# Nanobody mutants against HisH

The target is imidazole glycerol phosphate synthase subunit HisH from Archaeoglobus fulgidus.

Target sequence: MIAIVNYGVGNLKSISKALETVGAKVSVTSDPEKIKCASGVVFPGVGAFKSAIEKLNLIRDVIDSLEVPILGICLGMQLFATESTEGGVYRGLDYIPGRVVRFPPSVGKVPHMGWNTLKITREAEILDGVESGEFVYFVHSYYMQTDDEFVISKTDYGIDFPSGVERENYIGFQFHPEKSGKVGLRILENFVNIVKR

Starting nanobody, numbered sequentially along the chain: EVQLLESGGGEVQPGGSLRLSCAASGFTISNNPMSWYRQAPGKQREWVSTILSNGDKAYAESVKGRFTISRDNAKNTLYLQMSSLRAEDTAVYYCATIDGEDPDNLLNAKNYWGQGTLVTVKP

Predicted starting complex, target first:
């Protein structure tokens, strides 16, 4: 069973449906006992950084203790960082050292919204069967700066930013796999396979 | 009905230039991201370049500074200007797009590919 963490806002139907499509049993929950017992955990990409981190801090001991695979999507990836500048300066979970910042005006239109490509920068099981140049769907105004050792894919949007990261049991993507067609479903299927090991 | 038709491939000496074209029909190319890929015999397909709907461009490191992606919206045509060609650029070149105009129906997003055009750079 994969737990999708409910921060108390937004519609989680798309990620739930996509995970079920690739063969996962899912539970959307805020109950720390269900999260603790899950075989895998998803931090979804809904809501604002401040409100999400405040909700997660109420159950911090549980989420810090997780040794199962954890997938962060969009906002969920950003929550792994040391801090974010969204809506102020807020401490993140600090699972993957880094800082979430807004795109500079020089990139043009913000938010970055629509299909863009991945450049695979490091072999990772989560990206098995995914090639550089594959199209995935983005919608974000902020991106994570982090060390290259944690980066598994990059994307060019006026700057070359980390679109995928991995450290220990933490896996994060800035795009939405649940909105990224067959490539996105392949990534979610890979996550389910990692969880089942 | 989305269709992509590549042309402009051929034989060229090292250091030479070619311009590939991809004529698109069934959609307006400025509304979709457009990419070039290539595949040498016995090799995996390799991403070459992308132009986003807003005109932003990206390139694989192996071609950066030598290849230029562009489009002509009036002709609904994507281009790849290749220069300083090397033997390792020999491949069948494909243009591609994704039909993602319905964000509420992610299972129906489809990739479309052209038939390819062969570029041969003599050793």
């Amino acid at each position: 069973m994969i737990a999708i963490v409910n921060y108390g806002v937004g519609n989680l139907k798309s990620i739930s449906k996509a995970l079920e499509t690739v063969g996962a049993k899912v539970s959307v929950t805020s109950d720390p006992e269900k999260i603790k017992c899950a075989s895998g955990v998803v931090f979804p990409g809904v809501g604002a950084f401040k409100s999400a981190i405040e909700k997660l801090n109420l159950i911090r001991d549980v989420i810090d203790s997780l040794e199962v695979p954890i997938l962060g999507i969009c906002l969920g990836m950003q929550l792994f960082a040391t801090e974010s500048t969204e809506g102020g300066v807020y401490r993140g979970l600090d699972y993957i050292p880094g800082r979430v910042v807004r795109f500079p005006p020089s990139v043009g239109k913000v938010p970055h919204m629509g299909w863009n490509t991945l450049k695979i920068t490091r072999e990772a099981e989560i990206l098995d069967g995914v090639e550089s140049g594959e199209f995935v769907y983005f919608v974000h105004s902020y991106y994570m700066q982090t060390d290259d050792e944690f980066v598994i894919s990059k994307t060019d949007y006026g700057i070359d930013f980390p679109s995928g990261v991995e450290r220990e049991n933490y896996i994060g993507f800035q795009f939405h796999p649940e909105k990224s067609g067959k490539v996105g479903l392949r990534i979610l299927e890979n996550f389910v396979n990692i969880v089942k090991r | 009905e989305v269709q992509l038709l590549e042309s402009g491939g051929g034989e060229v000496q090292p250091g030479g230039s070619l311009r590939l074209s991809c004529a698109a029909s069934g959609f307006t190319i400025s509304n979709n991201p457009m990419s070039w890929y290539r595949q040498a015999p016995g090799k995996q397909r390799e991403w070459v370049s992308t132009i986003l709907s807003n005109g932003d461009k990206a390139y694989a490191e192996s071609v950066k500074g030598r290849f230029t992606i562009s489009r002509d919206n009036a002709k609904n045509t994507l281009y790849l200007q290749m220069s300083s060609l090397r033997a390792e650029d020999t491949a069948v070149y494909y243009c591609a797009t994704i039909d993602g105009e319905d964000p509420d129906n992610l299972l129906n997003a489809k990739n479309y590919w052209g038939q390819g055009t062969l570029v041969t750079v003599k050793p």

Every effect described here rests on how a structure prediction model scores the interface, so structures and outcomes are computed, not measured.

## 1. P33L

The binder's Pro33, in CDR1, rests against the target's Trp115 and Phe135. What happens when it becomes leucine?

Prediction: The mutant comes out behind, and the starting design remains the template. It cannot be placed reliably on the target, so its contacts are unknown. The compact proline ring may fit these aromatic residues better than a longer side chain.

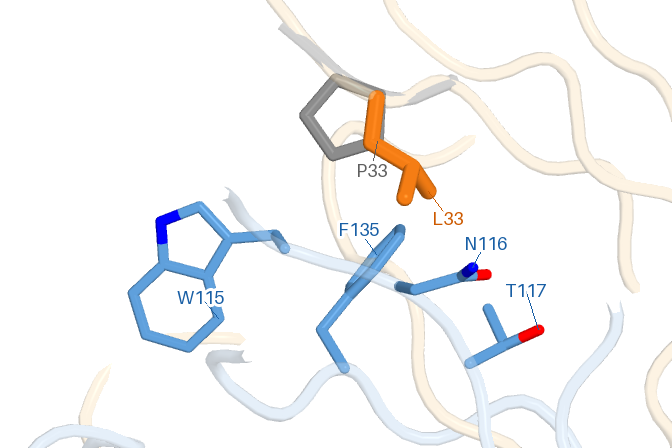
P33L laid onto the template's pose, with the old side chain gray, the new one orange and target Trp115, Asn116, Thr117 and Phe135 blue. Each close-up shows one of several predicted models, with close polar atoms joined by dashes; the text goes by what most predictions agree on, which may be fewer bonds.

## 2. I98M

Ile98, in the binder's CDR3, also lies against target Trp115 and Phe135. How does methionine fare there?

Prediction: The mutation is predicted to destabilize the complex. No trustworthy pose emerges, but the stiffer, branched isoleucine may match this surface better than flexible methionine.

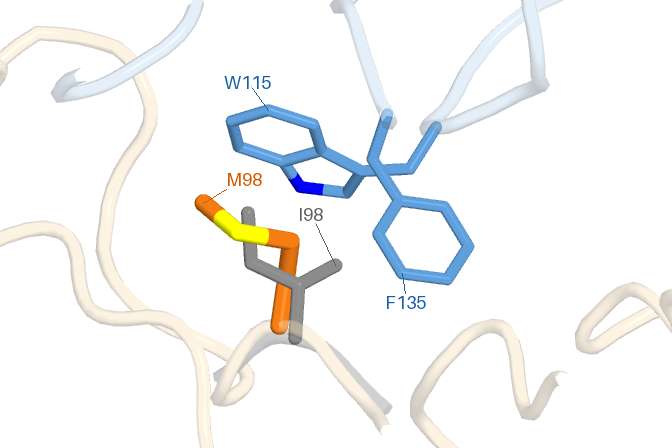
I98M beside target Trp115 and Phe135.

## 3. K57I

The binder's Lys57, in CDR2, has no consistent contact with the target. What does isoleucine do here?

Prediction: The mutant is about level with the template and is not kept. Isoleucine finds no regular partner either, which probably explains why losing the charge matters little.

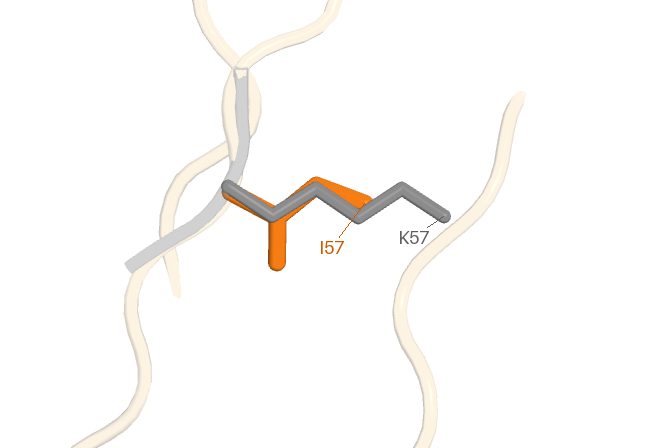
K57I, with no target residue close enough to draw.

## 4. D56Y

Asp56, in the binder's CDR2, only grazes target Val107, Tyr157 and Gly158. What follows from a change to tyrosine?

Prediction: This is a large predicted gain, and the mutant becomes the template. Tyr56 lies against target Asp156, Tyr157 and Gly158, and hydrogen bonds to Asp156 and the Gly158 backbone. It likely supplies surface and reach that aspartate lacks, while removing a negative charge near an acidic target residue.

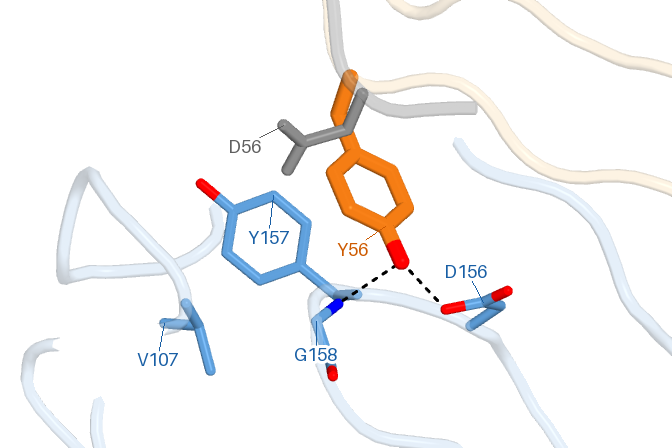
D56Y with target Val107, Asp156, Tyr157 and Gly158.

## 5. T50L

The binder's Thr50, in CDR2, sits against Thr117 on a target strand. How does leucine compare?

Prediction: It is far inferior by the score. Leu50 still meets Thr117, and binder Leu106 gains contact with target Trp115, so the contacts do not explain the loss. The site may prefer a small or polar side chain.

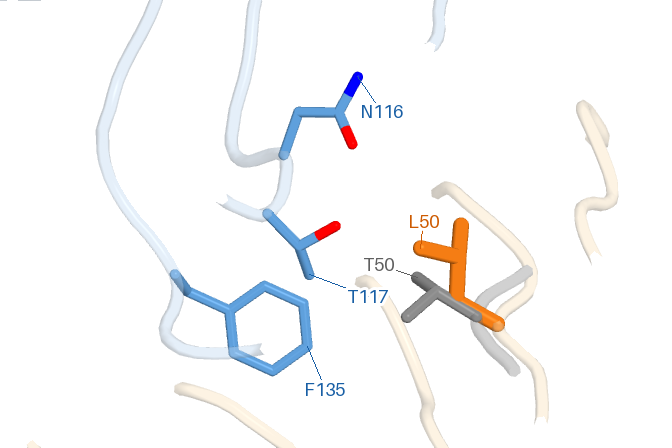
T50L near target Asn116, Thr117 and Phe135.

## 6. Y56F

The binder's Tyr56 covers target Asp156, Tyr157 and Gly158, with hydrogen bonds to Asp156 and Gly158. What if it loses its hydroxyl and becomes phenylalanine?

Prediction: The result is a predicted loss. Phe56 touches the same residues but forms neither hydrogen bond, suggesting that the hydroxyl contributes something the ring alone cannot.

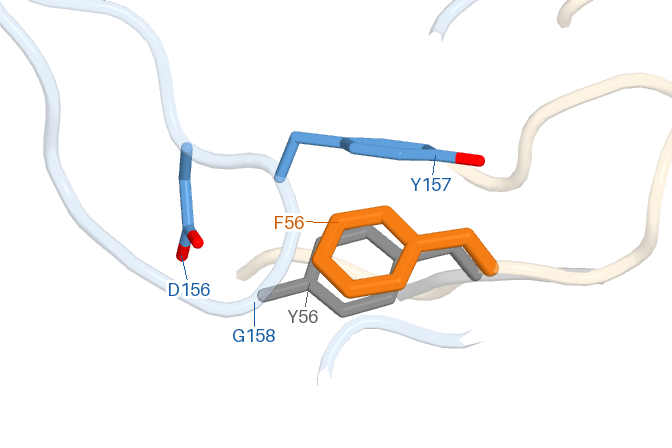
Y56F beside target Asp156, Tyr157 and Gly158.

## 7. A58K

Ala58, in the binder's CDR2, touches target Asp156. What is the effect of lysine here?

Prediction: The mutation is predicted to stabilize the complex and joins D56Y in the template. Lys58 keeps that contact and adds hydrogen bonds to target Asn116, Thr117 and the Asp156 backbone. Its long side chain probably brings a donor to oxygens beyond alanine's reach, and its positive charge may suit the nearby aspartate.

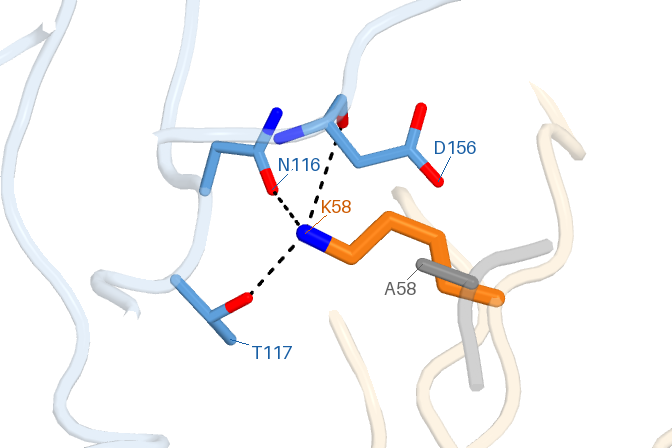
A58K with target Asn116, Thr117 and Asp156.

## 8. N105D

The binder's Asn105, in CDR3, makes no lasting contact with the target. What does aspartate change?

Prediction: The score is essentially unchanged, and the template keeps asparagine. Asp105 does not engage the target either, so its charge probably has little to act on.

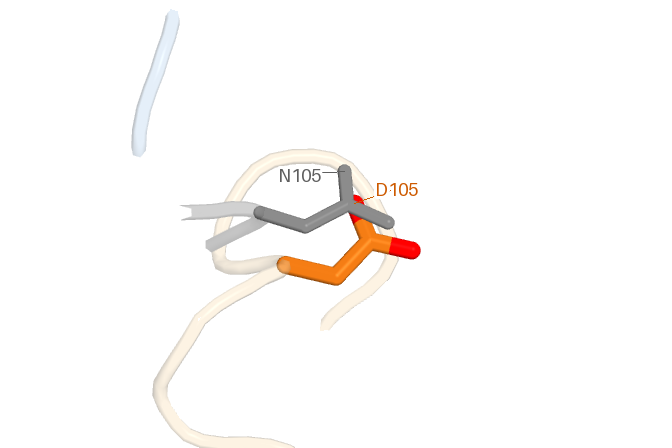
N105D, with no target residue near enough to show.

## 9. T97Y

Thr97, in the binder's CDR3, just brushes target Phe135. What happens with tyrosine in its place?

Prediction: The mutant comes out far behind. Tyr97 has no consistent target contact. Elsewhere, binder Ser35 and Thr50 now meet Phe135, the binder's Gly100 backbone hydrogen bonds to target Trp115, and binder Tyr37 loses its packing against target Gly133. These scattered changes suggest that the bulky ring shifts how the nanobody sits.

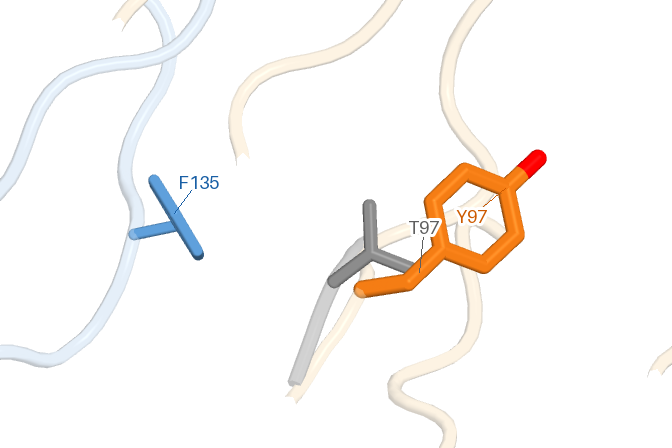
T97Y near target Phe135.

## 10. K58T

The binder's Lys58 hydrogen bonds to target Asn116, Thr117 and the Asp156 backbone. How does threonine fare?

Prediction: Threonine is inferior by the score, so lysine stays. Thr58 still touches Asp156 but loses the hydrogen bonds, while binder Trp47 gains contact with target Lys119. Although polar, threonine seems too short to reach lysine's partners.

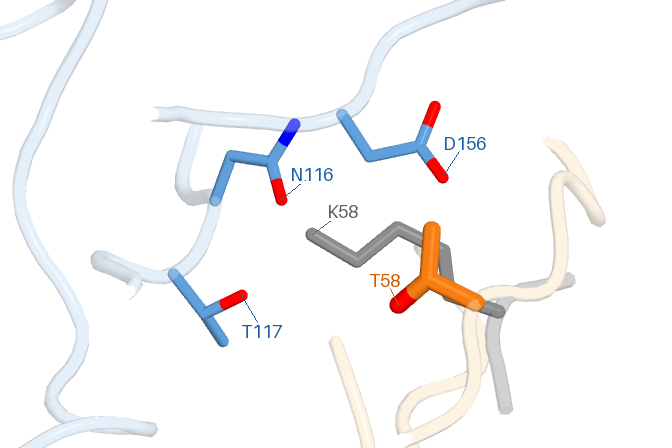
K58T with target Asn116, Thr117 and Asp156.

## 11. Y56N

What if the binder's Tyr56, which lies along target Asp156, Tyr157 and Gly158, becomes asparagine?

Prediction: This mutation is predicted to destabilize the complex. Asn56 only skims target Val107 and Tyr157. Its amide can form hydrogen bonds, but apparently cannot extend to where the tyrosine makes them.

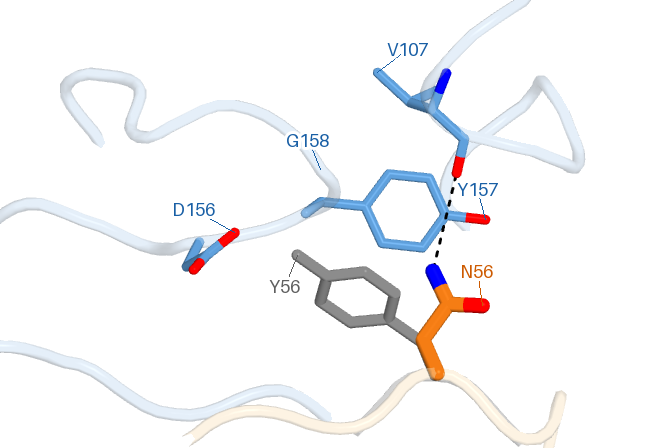
Y56N with target Val107, Asp156, Tyr157 and Gly158.

## 12. L107I

In the current template, Leu107 of the binder's CDR3 contacts target Ala18, Glu178 and Leu185. How does its isomer isoleucine compare?

Prediction: The two come out about even, and leucine is retained. Ile107 keeps Glu178 and Leu185 but no longer reaches Ala18, a contact that appears to matter little.

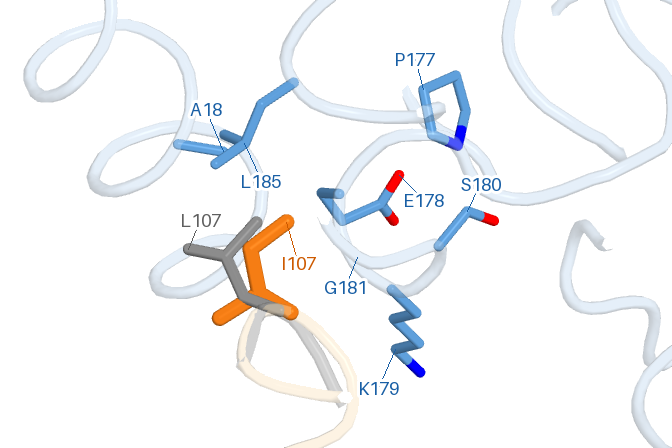
L107I among target residues including Ala18, Glu178 and Leu185.

## 13. Y56R

The binder's Tyr56 hydrogen bonds to target Asp156 and Gly158 and leans on Tyr157. What does arginine do in its place?

Prediction: A large predicted loss follows. Arg56 still touches Tyr157, but hydrogen bonds to the backbone of target Val107 and forms no salt bridge with Asp156. Binder Leu52 and Asn54 both lose their contacts with Tyr157, so arginine may also unsettle its CDR2 neighbours.

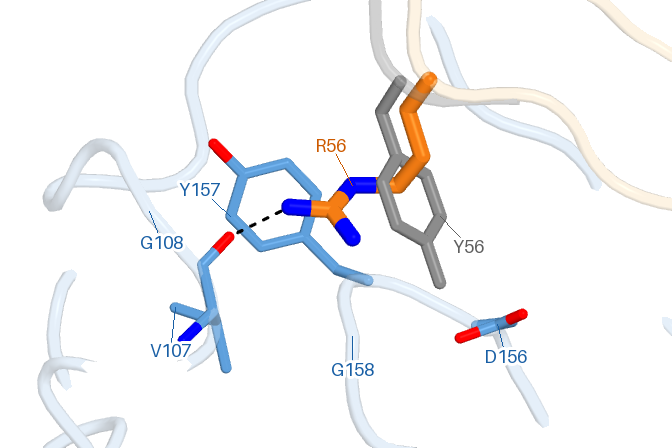
Y56R with target Val107, Gly108, Asp156, Tyr157 and Gly158.

## 14. D99I

Asp99, in the binder's CDR3, has no regular partner on the target. What happens when it becomes isoleucine?

Prediction: The mutant comes out ahead, and D99I joins D56Y/A58K in the template. Ile99 also lacks a regular partner, so direct contacts do not explain the gain. It might influence the shape of CDR3 next to binder Ile98.

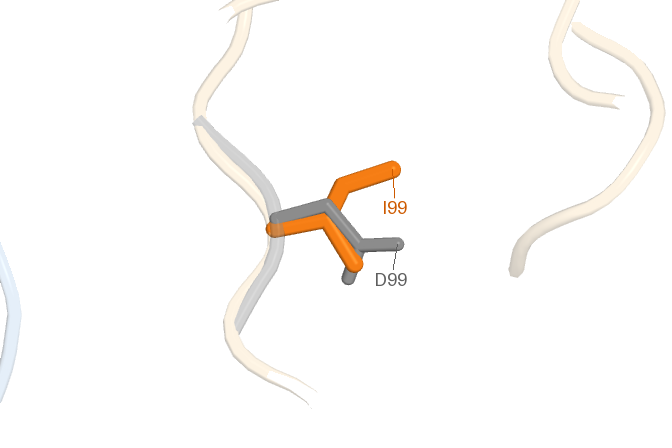
D99I, with no target residue within drawing range.

## 15. L107G

The binder's Leu107 now touches target Lys17, Ala18, Glu178 and Leu185. What is the effect of glycine, which removes the side chain?

Prediction: There is no appreciable change, and the template keeps leucine. Gly107 only grazes target Glu178, Lys179 and Gly181, and binder Leu106 loses its backbone hydrogen bond to Gly181. Together with L107I, this suggests that the side chain adds little despite its contacts.

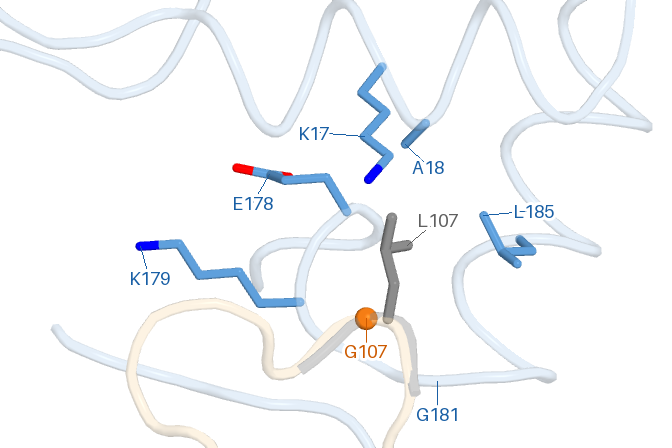
L107G with target Lys17, Ala18, Glu178, Lys179, Gly181 and Leu185.

## 16. I98Y

The binder's Ile98 rests on the rings of target Trp115 and Phe135. How does tyrosine fare against them?

Prediction: The mutation is predicted to destabilize the complex greatly. Tyr98 meets both rings, but binder Trp47, Thr50 and Leu107 lose contact with target Gly133, Thr117 and Ala18, respectively. The larger side chain may prop other parts of the interface apart.

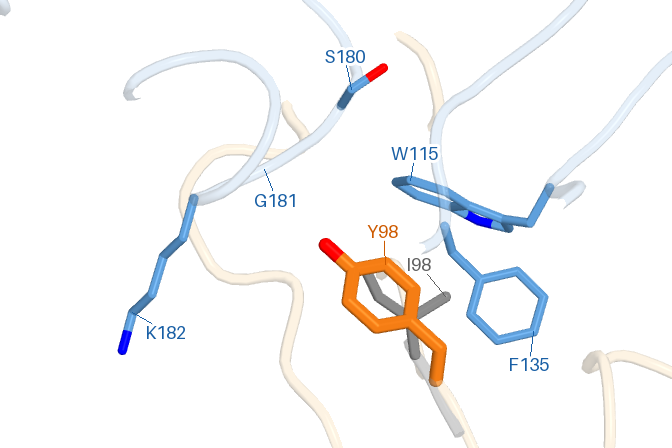
I98Y with target Trp115, Phe135, Ser180, Gly181 and Lys182.

## 17. L106D

Leu106, in the binder's CDR3, nestles against target Trp115, Tyr137 and Lys179 and shares a backbone hydrogen bond with Gly181. What does aspartate do here?

Prediction: The mutant is inferior by the score. Asp106 makes only glancing contact with target Trp115, Glu178, Lys179 and Gly181, and binder Leu107 loses Glu178. A short, charged group probably cannot replace leucine's nonpolar surface against the aromatic rings, even with a lysine nearby.

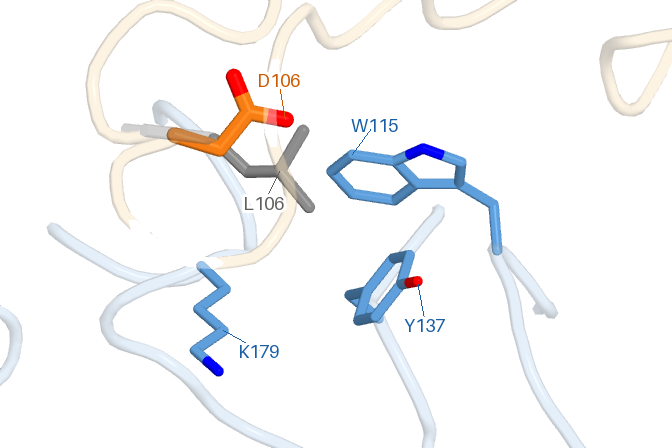
L106D beside target Trp115, Tyr137 and Lys179.

## 18. Y56K

What happens if lysine replaces the binder's Tyr56 against target Asp156, Tyr157 and Gly158?

Prediction: Lysine comes out far behind. Like arginine, it touches Tyr157 and hydrogen bonds to the backbone of target Val107, while binder Leu52 loses contact with Tyr157. A flexible, charged chain seems unable to reproduce tyrosine's fit and hydrogen bonds.

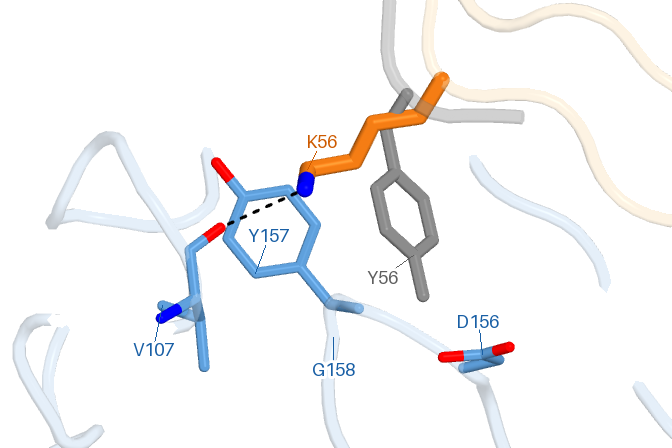
Y56K with target Val107, Asp156, Tyr157 and Gly158.

## What does this target want from a binder?

The best design carries D56Y/A58K/D99I. It is far superior to the start by the score, and its interface is predicted with confidence.

Final sequence: EVQLLESGGGEVQPGGSLRLSCAASGFTISNNPMSWYRQAPGKQREWVSTILSNGYKKYAESVKGRFTISRDNAKNTLYLQMSSLRAEDTAVYYCATIIGEDPDNLLNAKNYWGQGTLVTVKP

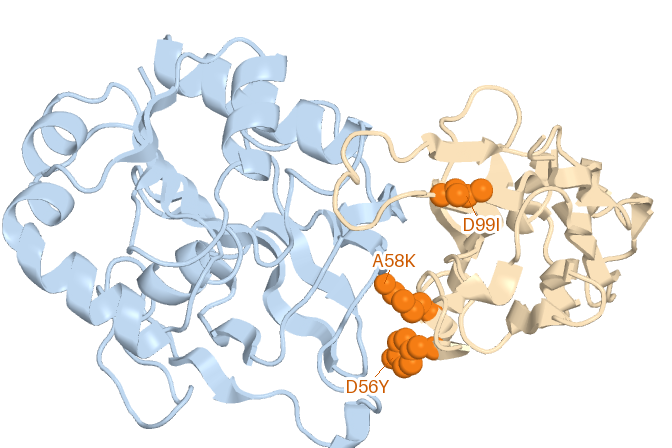
The final complex, with the target pale blue, the binder pale orange and the side chains changed by D56Y/A58K/D99I as orange spheres.

The predictions favor a CDR2 that hydrogen bonds to the target around Asp156. Tyrosine is preferred at binder position 56, where phenylalanine and asparagine fall behind and the charged aspartate, arginine and lysine fall far behind. At binder position 58, the long donor lysine reaches target Asn116 and Thr117 and outranks alanine and threonine.

Against the target's aromatic patch of Trp115, Phe135 and Tyr137, the predictions favor the binder's nonpolar Pro33, Ile98 and Leu106. They also prefer isoleucine to aspartate at binder position 99, for reasons the contacts do not reveal. Binder positions 57, 105 and 107 tolerate the mutations tried.

The predictions argue against aspartate at binder position 106 and against longer or bulkier side chains at 33, 50, 97 and 98, where there appears to be little room to spare.